Substitutions in a minibinder against a hemerythrin domain

How can a small protein cover a helical surface where greasy side chains lie among acids and lysines? Burying nonpolar groups is favorable, but charges shielded from water need partners. This is the problem posed to an 81-residue minibinder by its target, the hemerythrin HHE cation binding region from Nitrospira moscoviensis. All structures and binding effects here come from computation, and none was measured in a laboratory.

Target sequence: MDEGMEMETENPIEMLKEDHQAVQDLFSRFEEADNRSRQRIADEALMMLEIHAKLEEDVVYPAIREGVGDDEMIDEALEEHHVATMLIKELHKMKPKDERYAAKFKVLSEMVRHHIEEEENETFPQAEKADIDWSEVGREATKMREKLMRKMGGGQQRKKAA

Starting binder: QADAREEIRELEEEVREMLAAIGPDDEFGIAFLEVLLRVLEERDSRDFKNFRAFRRPVRRALRIIQSVLASERGSSSASSS

A model of the two together, with the target as the first chain:
């Protein structure tokens, strides 16, 4: 009866921390990868960052802003998201073998690492002390992630089988 | 408002000076400075209500740039770091 899926657990902070670890692993793998692998690693990282940022912006940050009452904290995080989003858009416009692709990806990775540190050392701890209904936020975040994964994976062009 | 505008302008000037001084082969430094300049230009104080929330991320980005550039120049024995 235990259907494997560790249940739709409901703590969005843990879900977000898992995303942080996965993206940082991709950053490390990009540093070690040769040119043939770099494009795929970067594309996966960009997609994970886009989904992660959307979950925070649409579900988690509004709950934290309301529960903590510190608008500046969330506005600061949103400015960091804006910069990351600009970089992601630029990387999407570049050619896979562009020499500046790796440099720009490294810029993104450094900014994301610092953003993650700020969240895990300051934003999330403050949010965990606030009176927030984490079960409800977690359900909303899980539903949003499933929707985004379907849109990004199924809405594109399903492509090619070879 | 005038204070925010002056601070953004000073940061833009600093970034432009760094871009003018950086070597053309330093791809990472150029990419980082170009991103930062675009962020500063986009966040002109005319259209920006929450300059206070903007300041800290920008100063952090500057520190990241300075740290990375210093590491790449490596003082002595620069062959290992």
């Amino acid at each position: 009866m235990d259907e494997g899926m560790e249940m739709e657990t409901e703590n969005p902070i843990e879900m977000l921390k898992e995303d942080h670890q996965a993206v940082q692993d991709l950053f490390s793998r990009f540093e070690e990868a040769d040119n043939r692998s770099r494009q795929r690693i970067a594309d996966e990282a960009l997609m994970m960052l886009e989904i992660h940022a959307k979950l925070e912006e649409d579900v988690v940050y509004p709950a934290i802003r309301e529960g903590v009452g510190d608008d500046e904290m969330i506005d600061e995080a949103l400015e960091e998201h804006h910069v990351a989003t600009m970089l992601i858009k630029e990387l999407h416009k570049m050619k896979p073998k562009d020499e500046r692709y790796a440099a720009k990806f490294k810029v993104l990775s450094e900014m994301v690492r610092h953003h993650i540190e700020e969240e895990e050392n300051e934003t999330f701890p403050q949010a965990e002390k606030a009176d927030i209904d984490w079960s409800e936020v977690g359900r909303e975040a899980t539903k949003m992630r499933e929707k985004l994964m379907r849109k990004m994976g199924g809405g594109q062009q399903r492509k090619k089988a070879a | 408002q005038a204070d925010a505008r002056e601070e953004i302008r000073e940061l833009e000037e600093e970034v432009r000076e760094m871009l003018a001084a950086i070597g053309p082969d330093d791809e990472f430094g150029i990419a980082f400075l170009e991103v930062l300049l675009r962020v500063l230009e986009e966040r002109d104080s005319r259209d920006f209500k929450n300059f206070r929330a903007f300041r800290r991320p920008v100063r952090r980005a500057l520190r990241i740039i300075q740290s990375v550039l210093a590491s790449e120049r490596g003082s002595s024995s620069a062959s290992s770091s």

Each mutant carries one binder substitution and is compared with the running best, initially the starting design.

1. Problem: What does R38W, in binder helix 2, do? Solution: The mutant comes out behind in the prediction. Arg38 lies against target Met86 and forms a salt bridge with target Glu90. Tryptophan offers bulk but no charge, and the mutant cannot be placed reliably on the target. Losing the charge pair is a plausible cause, though there are no dependable new contacts to check.

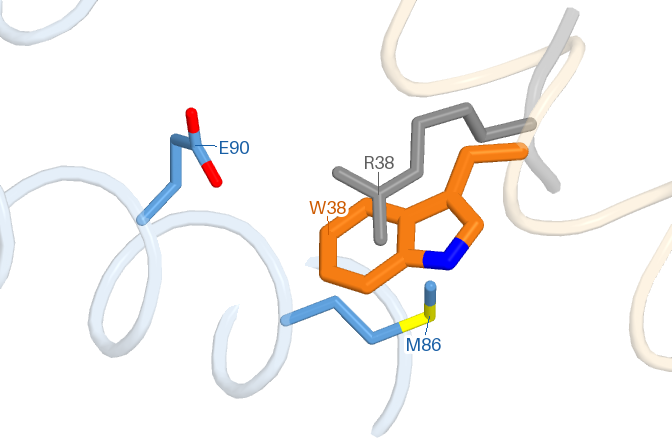
R38W beside target Met86 and Glu90, with the old side chain gray, the new one orange and target residues blue. Each close-up shows one of several predicted models, with close polar atoms joined by dashes; the text follows the consensus of the predictions, so the two can differ.

2. Problem: How does R52V, in helix 3, fare? Solution: The prediction puts it about level with the running best. Arg52 only grazes target Glu72, as does valine. The arginine's charge apparently contributes little from this fringe position. The starting design stays.

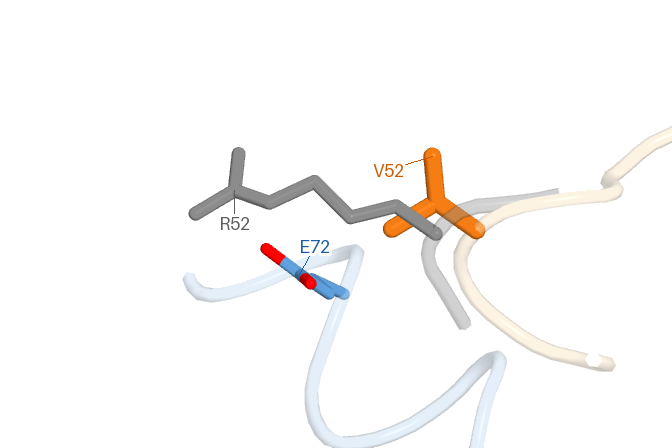
R52V near target Glu72.

3. Problem: What follows from E42V, in helix 2? Solution: This mutant falls far behind in the prediction. Glu42 makes a hydrogen bond to target His82, which valine's short hydrocarbon side chain cannot do. No trustworthy binding arrangement emerges, so it is only an inference that this bond helps locate the helix.

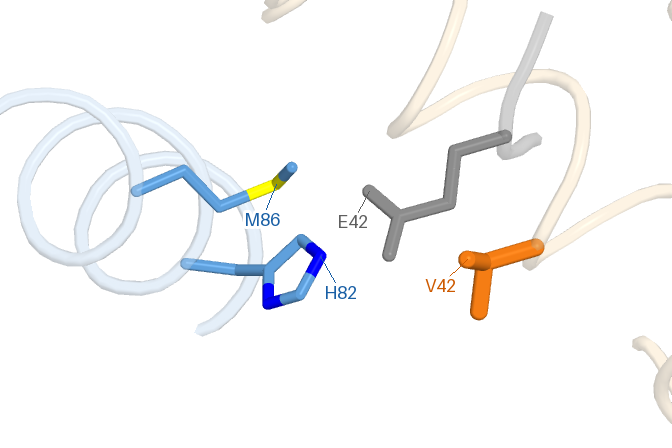
E42V with target His82 and Met86.

4. Problem: Does R56L, in helix 3, change the standing? Solution: The predicted result is roughly a tie. Arg56 forms salt bridges with target Glu76 and Glu118, whereas leucine merely brushes Glu76. Those bridges seem dispensable, perhaps because water competes well for exposed charges. The substitution is not kept.

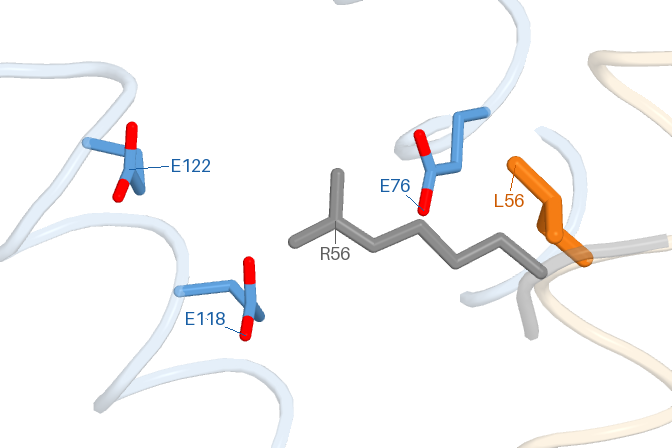
R56L with target Glu76, Glu118 and Glu122.

5. Problem: What happens with R52K, in helix 3? Solution: It comes out ahead in the prediction and becomes the running best. Arginine grazes target Glu72, while lysine lightly touches both Glu72 and Glu76. A flexible positive side chain suits these acidic neighbors, but arginine is positive too, and such faint contacts do not explain the gain.

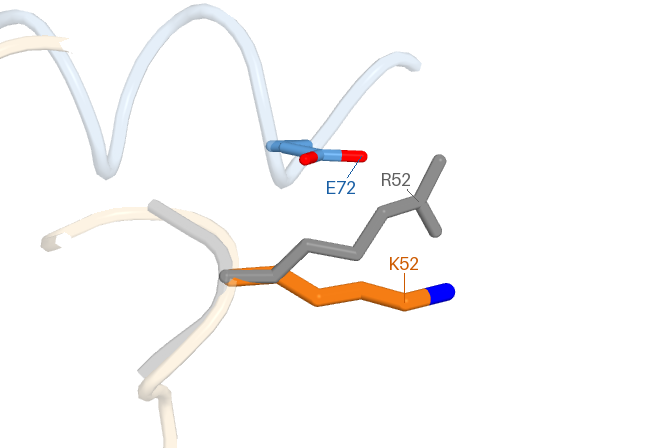
R52K near target Glu72.

6. Problem: How does P57V, within helix 3, compare? Solution: The prediction places it ahead, and the running best becomes R52K/P57V. Pro57 rests against target Glu76 and Glu80, and valine reaches Glu79 as well. Salt bridges also appear from binder Lys52 to target Glu72 and from binder Arg60 to target Glu76. Valine restores the backbone hydrogen bond donor that proline lacks, which may let the helix settle better along the acidic surface.

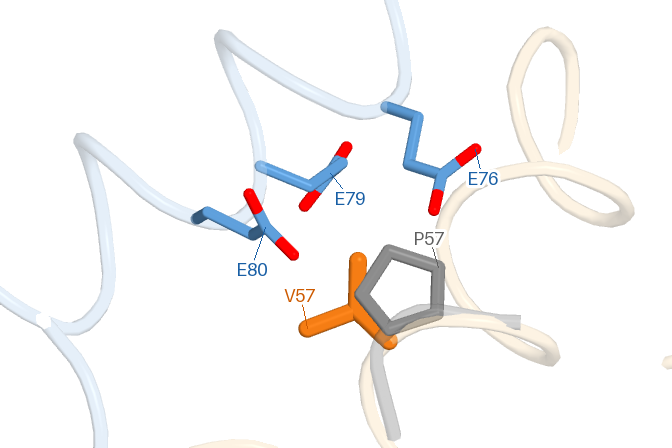
P57V with target Glu76, Glu79 and Glu80.

7. Problem: What is the effect of F28V, in helix 2? Solution: The mutant ends up behind in the prediction. In the running best, Phe28 lies across target Lys106, Val107 and Glu110. Valine contacts target Ala103 and Lys106 instead, and the binder's Lys52 loses its salt bridge. The smaller side chain probably cannot span the surface that the ring covers.

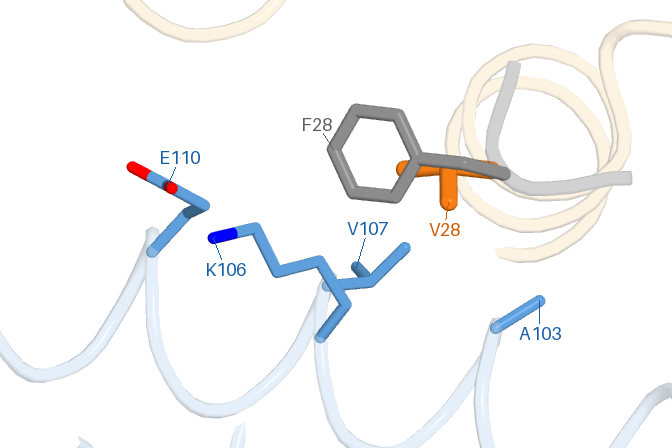
F28V with target Ala103, Lys106, Val107 and Glu110.

8. Problem: And F28S, at the same position? Solution: It trails far behind in the prediction. Serine gives up the ring's contacts for target Arg100 and a backbone hydrogen bond to target Lys104. Binder Ile64 gains target Met111, but binder Ala31 and Glu42 lose their packing against target Ala103 and His82, and the Lys52 bridge goes. A small polar residue seems a poor replacement for a broad nonpolar face.

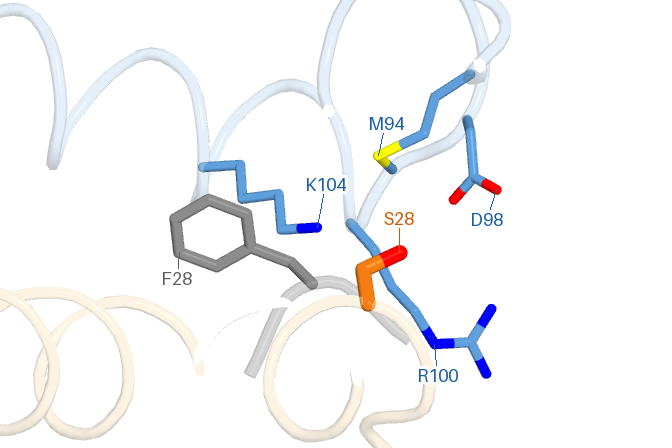
F28S with target Met94, Asp98, Arg100 and Lys104, the old binder overlaid on the new pose.

9. Problem: Where does E34K, a charge reversal in helix 2, land? Solution: It lands far behind in the prediction. Glu34 pairs with target Arg100 in the running best, but lysine finds no stable partner. The binder shifts, and its Phe28 leaves target Lys106 and Val107 for Lys104. Repulsion from this positively charged part of the target is a likely cause.

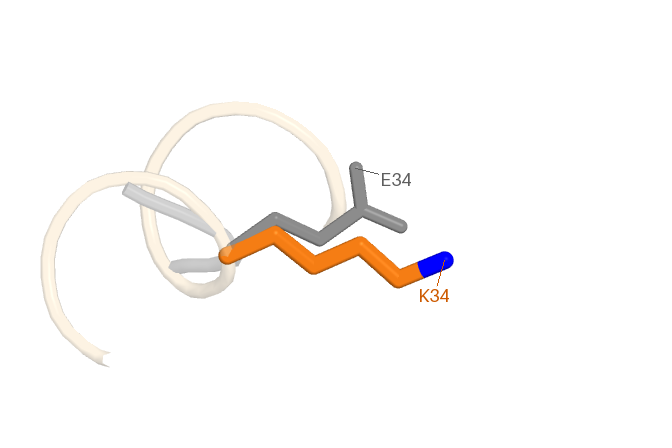
E34K, with the old binder overlaid on the new pose and no target residue near enough to draw.

10. Problem: What does A31K, in helix 2, bring? Solution: The prediction leaves this mutant far behind. Ala31 sits against target Ala103, a close meeting of methyl groups. Lysine makes no lasting contact, and the binder moves, pulling its Phe28 off target Lys106 and Val107. A long, charged side chain probably does not fit this spot.

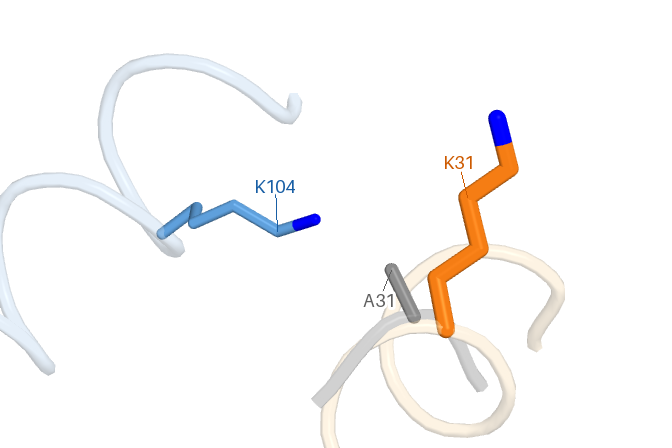
A31K near target Lys104, the old binder overlaid on the new pose.

11. Problem: How does F28M, in helix 2, perform? Solution: It comes out behind in the prediction. Methionine contacts target Arg100 and Ala103 in place of Lys106, Val107 and Glu110. The binder slides, gaining contacts through its Phe32 and Ile64 but separating its Ala31 from target Ala103. Nonpolar character alone appears insufficient, as a flexible chain lacks the ring's flat shape.

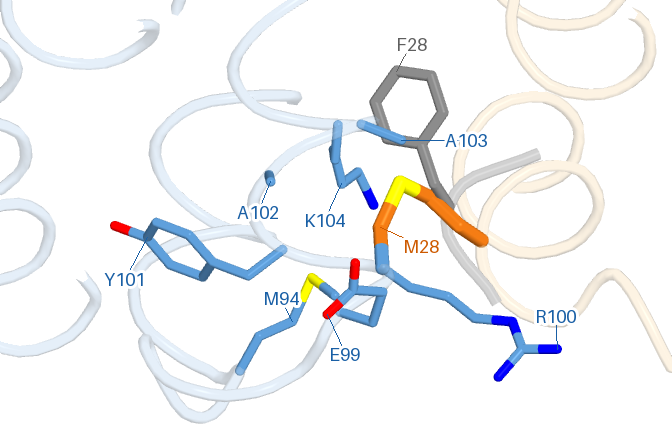
F28M with target residues including Arg100, Ala103 and Lys104, the old binder overlaid on the new pose.

12. Problem: What about A31R, in helix 2? Solution: The mutant finishes far behind in the prediction. The alanine's contact with target Ala103 gives way to an arginine close to the like charge of target Lys104. The binder is displaced, and its Phe28 again leaves target Lys106 and Val107. Both replacements for Ala31 are long and positive, so crowding and repulsion cannot be told apart.

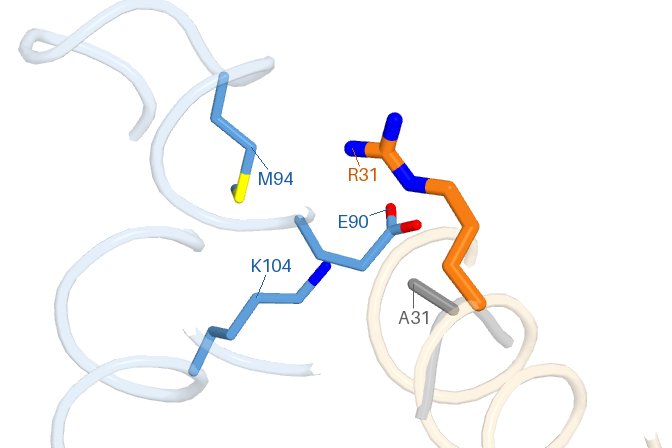
A31R with target Glu90, Met94 and Lys104, the old binder overlaid on the new pose.

13. Problem: What results from F32M, in helix 2? Solution: The prediction puts it behind. Phe32 covers target Val107 and Met111, while methionine keeps Val107 and trades Met111 for Lys104. Binder Ala31 loses its contact, and binder Glu34 and Lys52 lose their salt bridges. The rigid ring probably seats the helix better on this nonpolar patch.

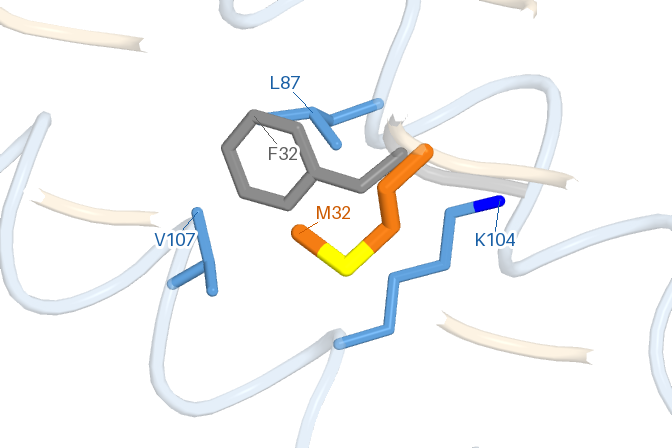
F32M with target Leu87, Lys104 and Val107, the old binder overlaid on the new pose.

14. Problem: How does R38P, in helix 2, turn out? Solution: It drops far behind in the prediction. Arginine's contact with target Met86 and its bridge to target Glu90 vanish, and proline makes no consistent contact. Like tryptophan, it removes the charge. It may also distort the helix, which could account for the larger setback.

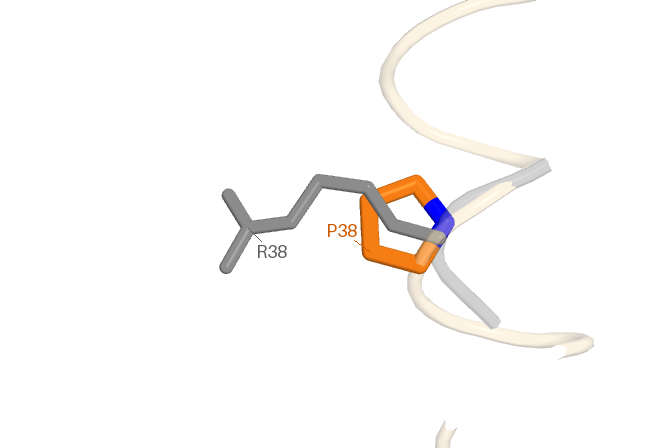
R38P, with the old binder overlaid on the new pose and no target residue near enough to draw.

15. Problem: What does E34G, in helix 2, change? Solution: The mutant stays about even in the prediction and is not kept. Glycine drops the salt bridge with target Arg100 and has no steady contact. Elsewhere, binder Asn50 gains a hydrogen bond to target Asp75 and the Lys52 bridge is lost. This suggests that E34K suffers more from adding a positive side chain than from removing the acid.

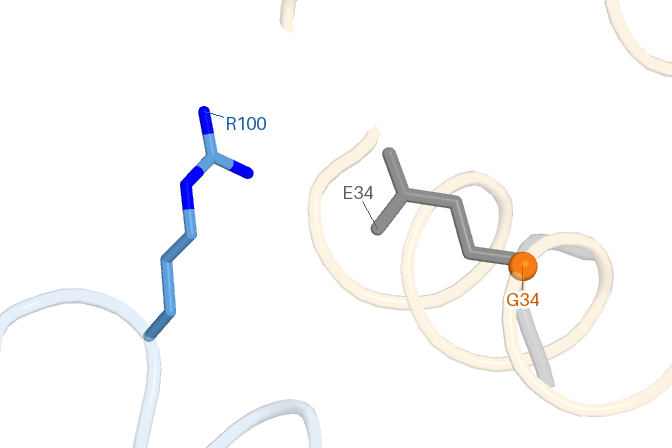
E34G near target Arg100.

16. Problem: Where does F28W, in helix 2, stand? Solution: It stands behind in the prediction. Tryptophan keeps target Val107 and adds Ala103, but loses Lys106 and Glu110. Binder Glu42 no longer packs against target His82, and the Lys52 bridge disappears. Since smaller, flexible and larger replacements all trail, phenylalanine's particular size and shape seem to matter.

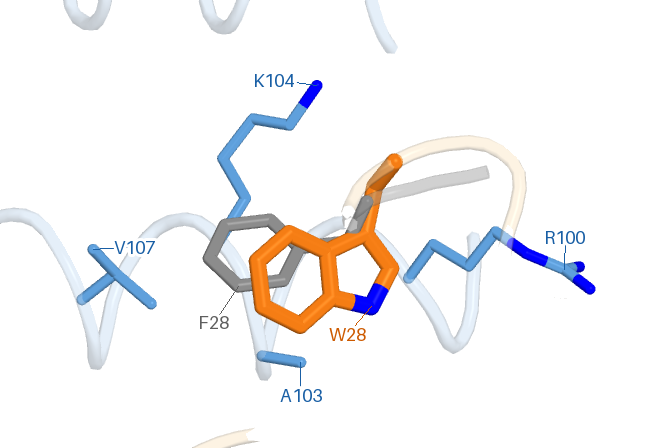
F28W with target Arg100, Ala103, Lys104 and Val107, the old binder overlaid on the new pose.

17. Problem: What is the outcome of V35F, in helix 2? Solution: The mutant moves ahead in the prediction and is kept. Val35 touches only target Leu87, whereas phenylalanine spreads over Val83, Met86, Leu87 and Met111. Target Met86 now meets binder Glu42 instead of Arg38, and binder Arg43 loses its bridge to target Glu79. The ring likely fills nonpolar space that valine leaves open, outweighing that loss.

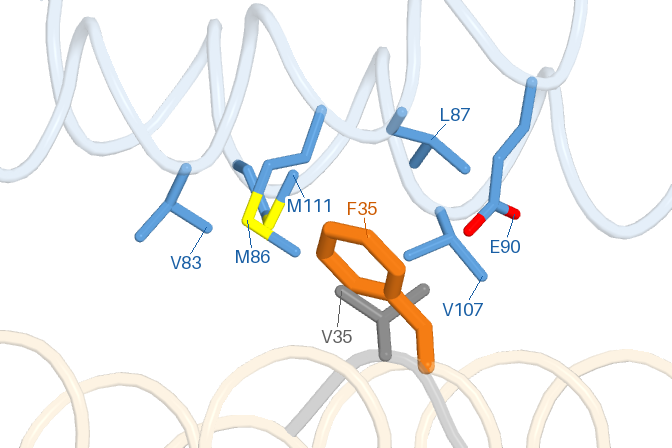
V35F with target Val83, Met86, Leu87, Glu90, Val107 and Met111.

The best design overall is V35F/R52K/P57V. It comes out far ahead of the start in the prediction, and its interface is modelled with confidence.

Final binder: QADAREEIRELEEEVREMLAAIGPDDEFGIAFLEFLLRVLEERDSRDFKNFKAFRRVVRRALRIIQSVLASERGSSSASSS

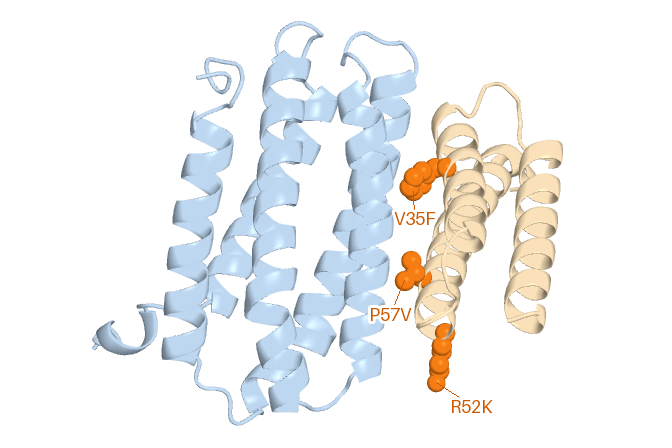
The final complex, with the target pale blue, the binder pale orange and the side chains that differ from the start as orange spheres.

What does this target want? The predictions favor a nonpolar core on binder helix 2, with Phe35 over target Val83, Met86, Leu87 and Met111, Phe32 on target Val107, and Phe28 across target Lys106, Val107 and Glu110. Beside these they favor a small Ala31 against target Ala103, Arg38 paired with target Glu90, and Glu42 hydrogen bonded to target His82.

Along the target's acidic stretch, the predictions favor lysine at binder position 52 and valine over proline at 57. Binder Arg60 bridges to target Glu76, Glu80 and Glu118, though no mutant tests it, and the salt bridges of binder positions 34 and 56 appear optional. The predictions argue against long positive side chains at 31 or 34, against replacing the phenylalanine at 28 or 32, and against giving up the polar partners at 38 and 42.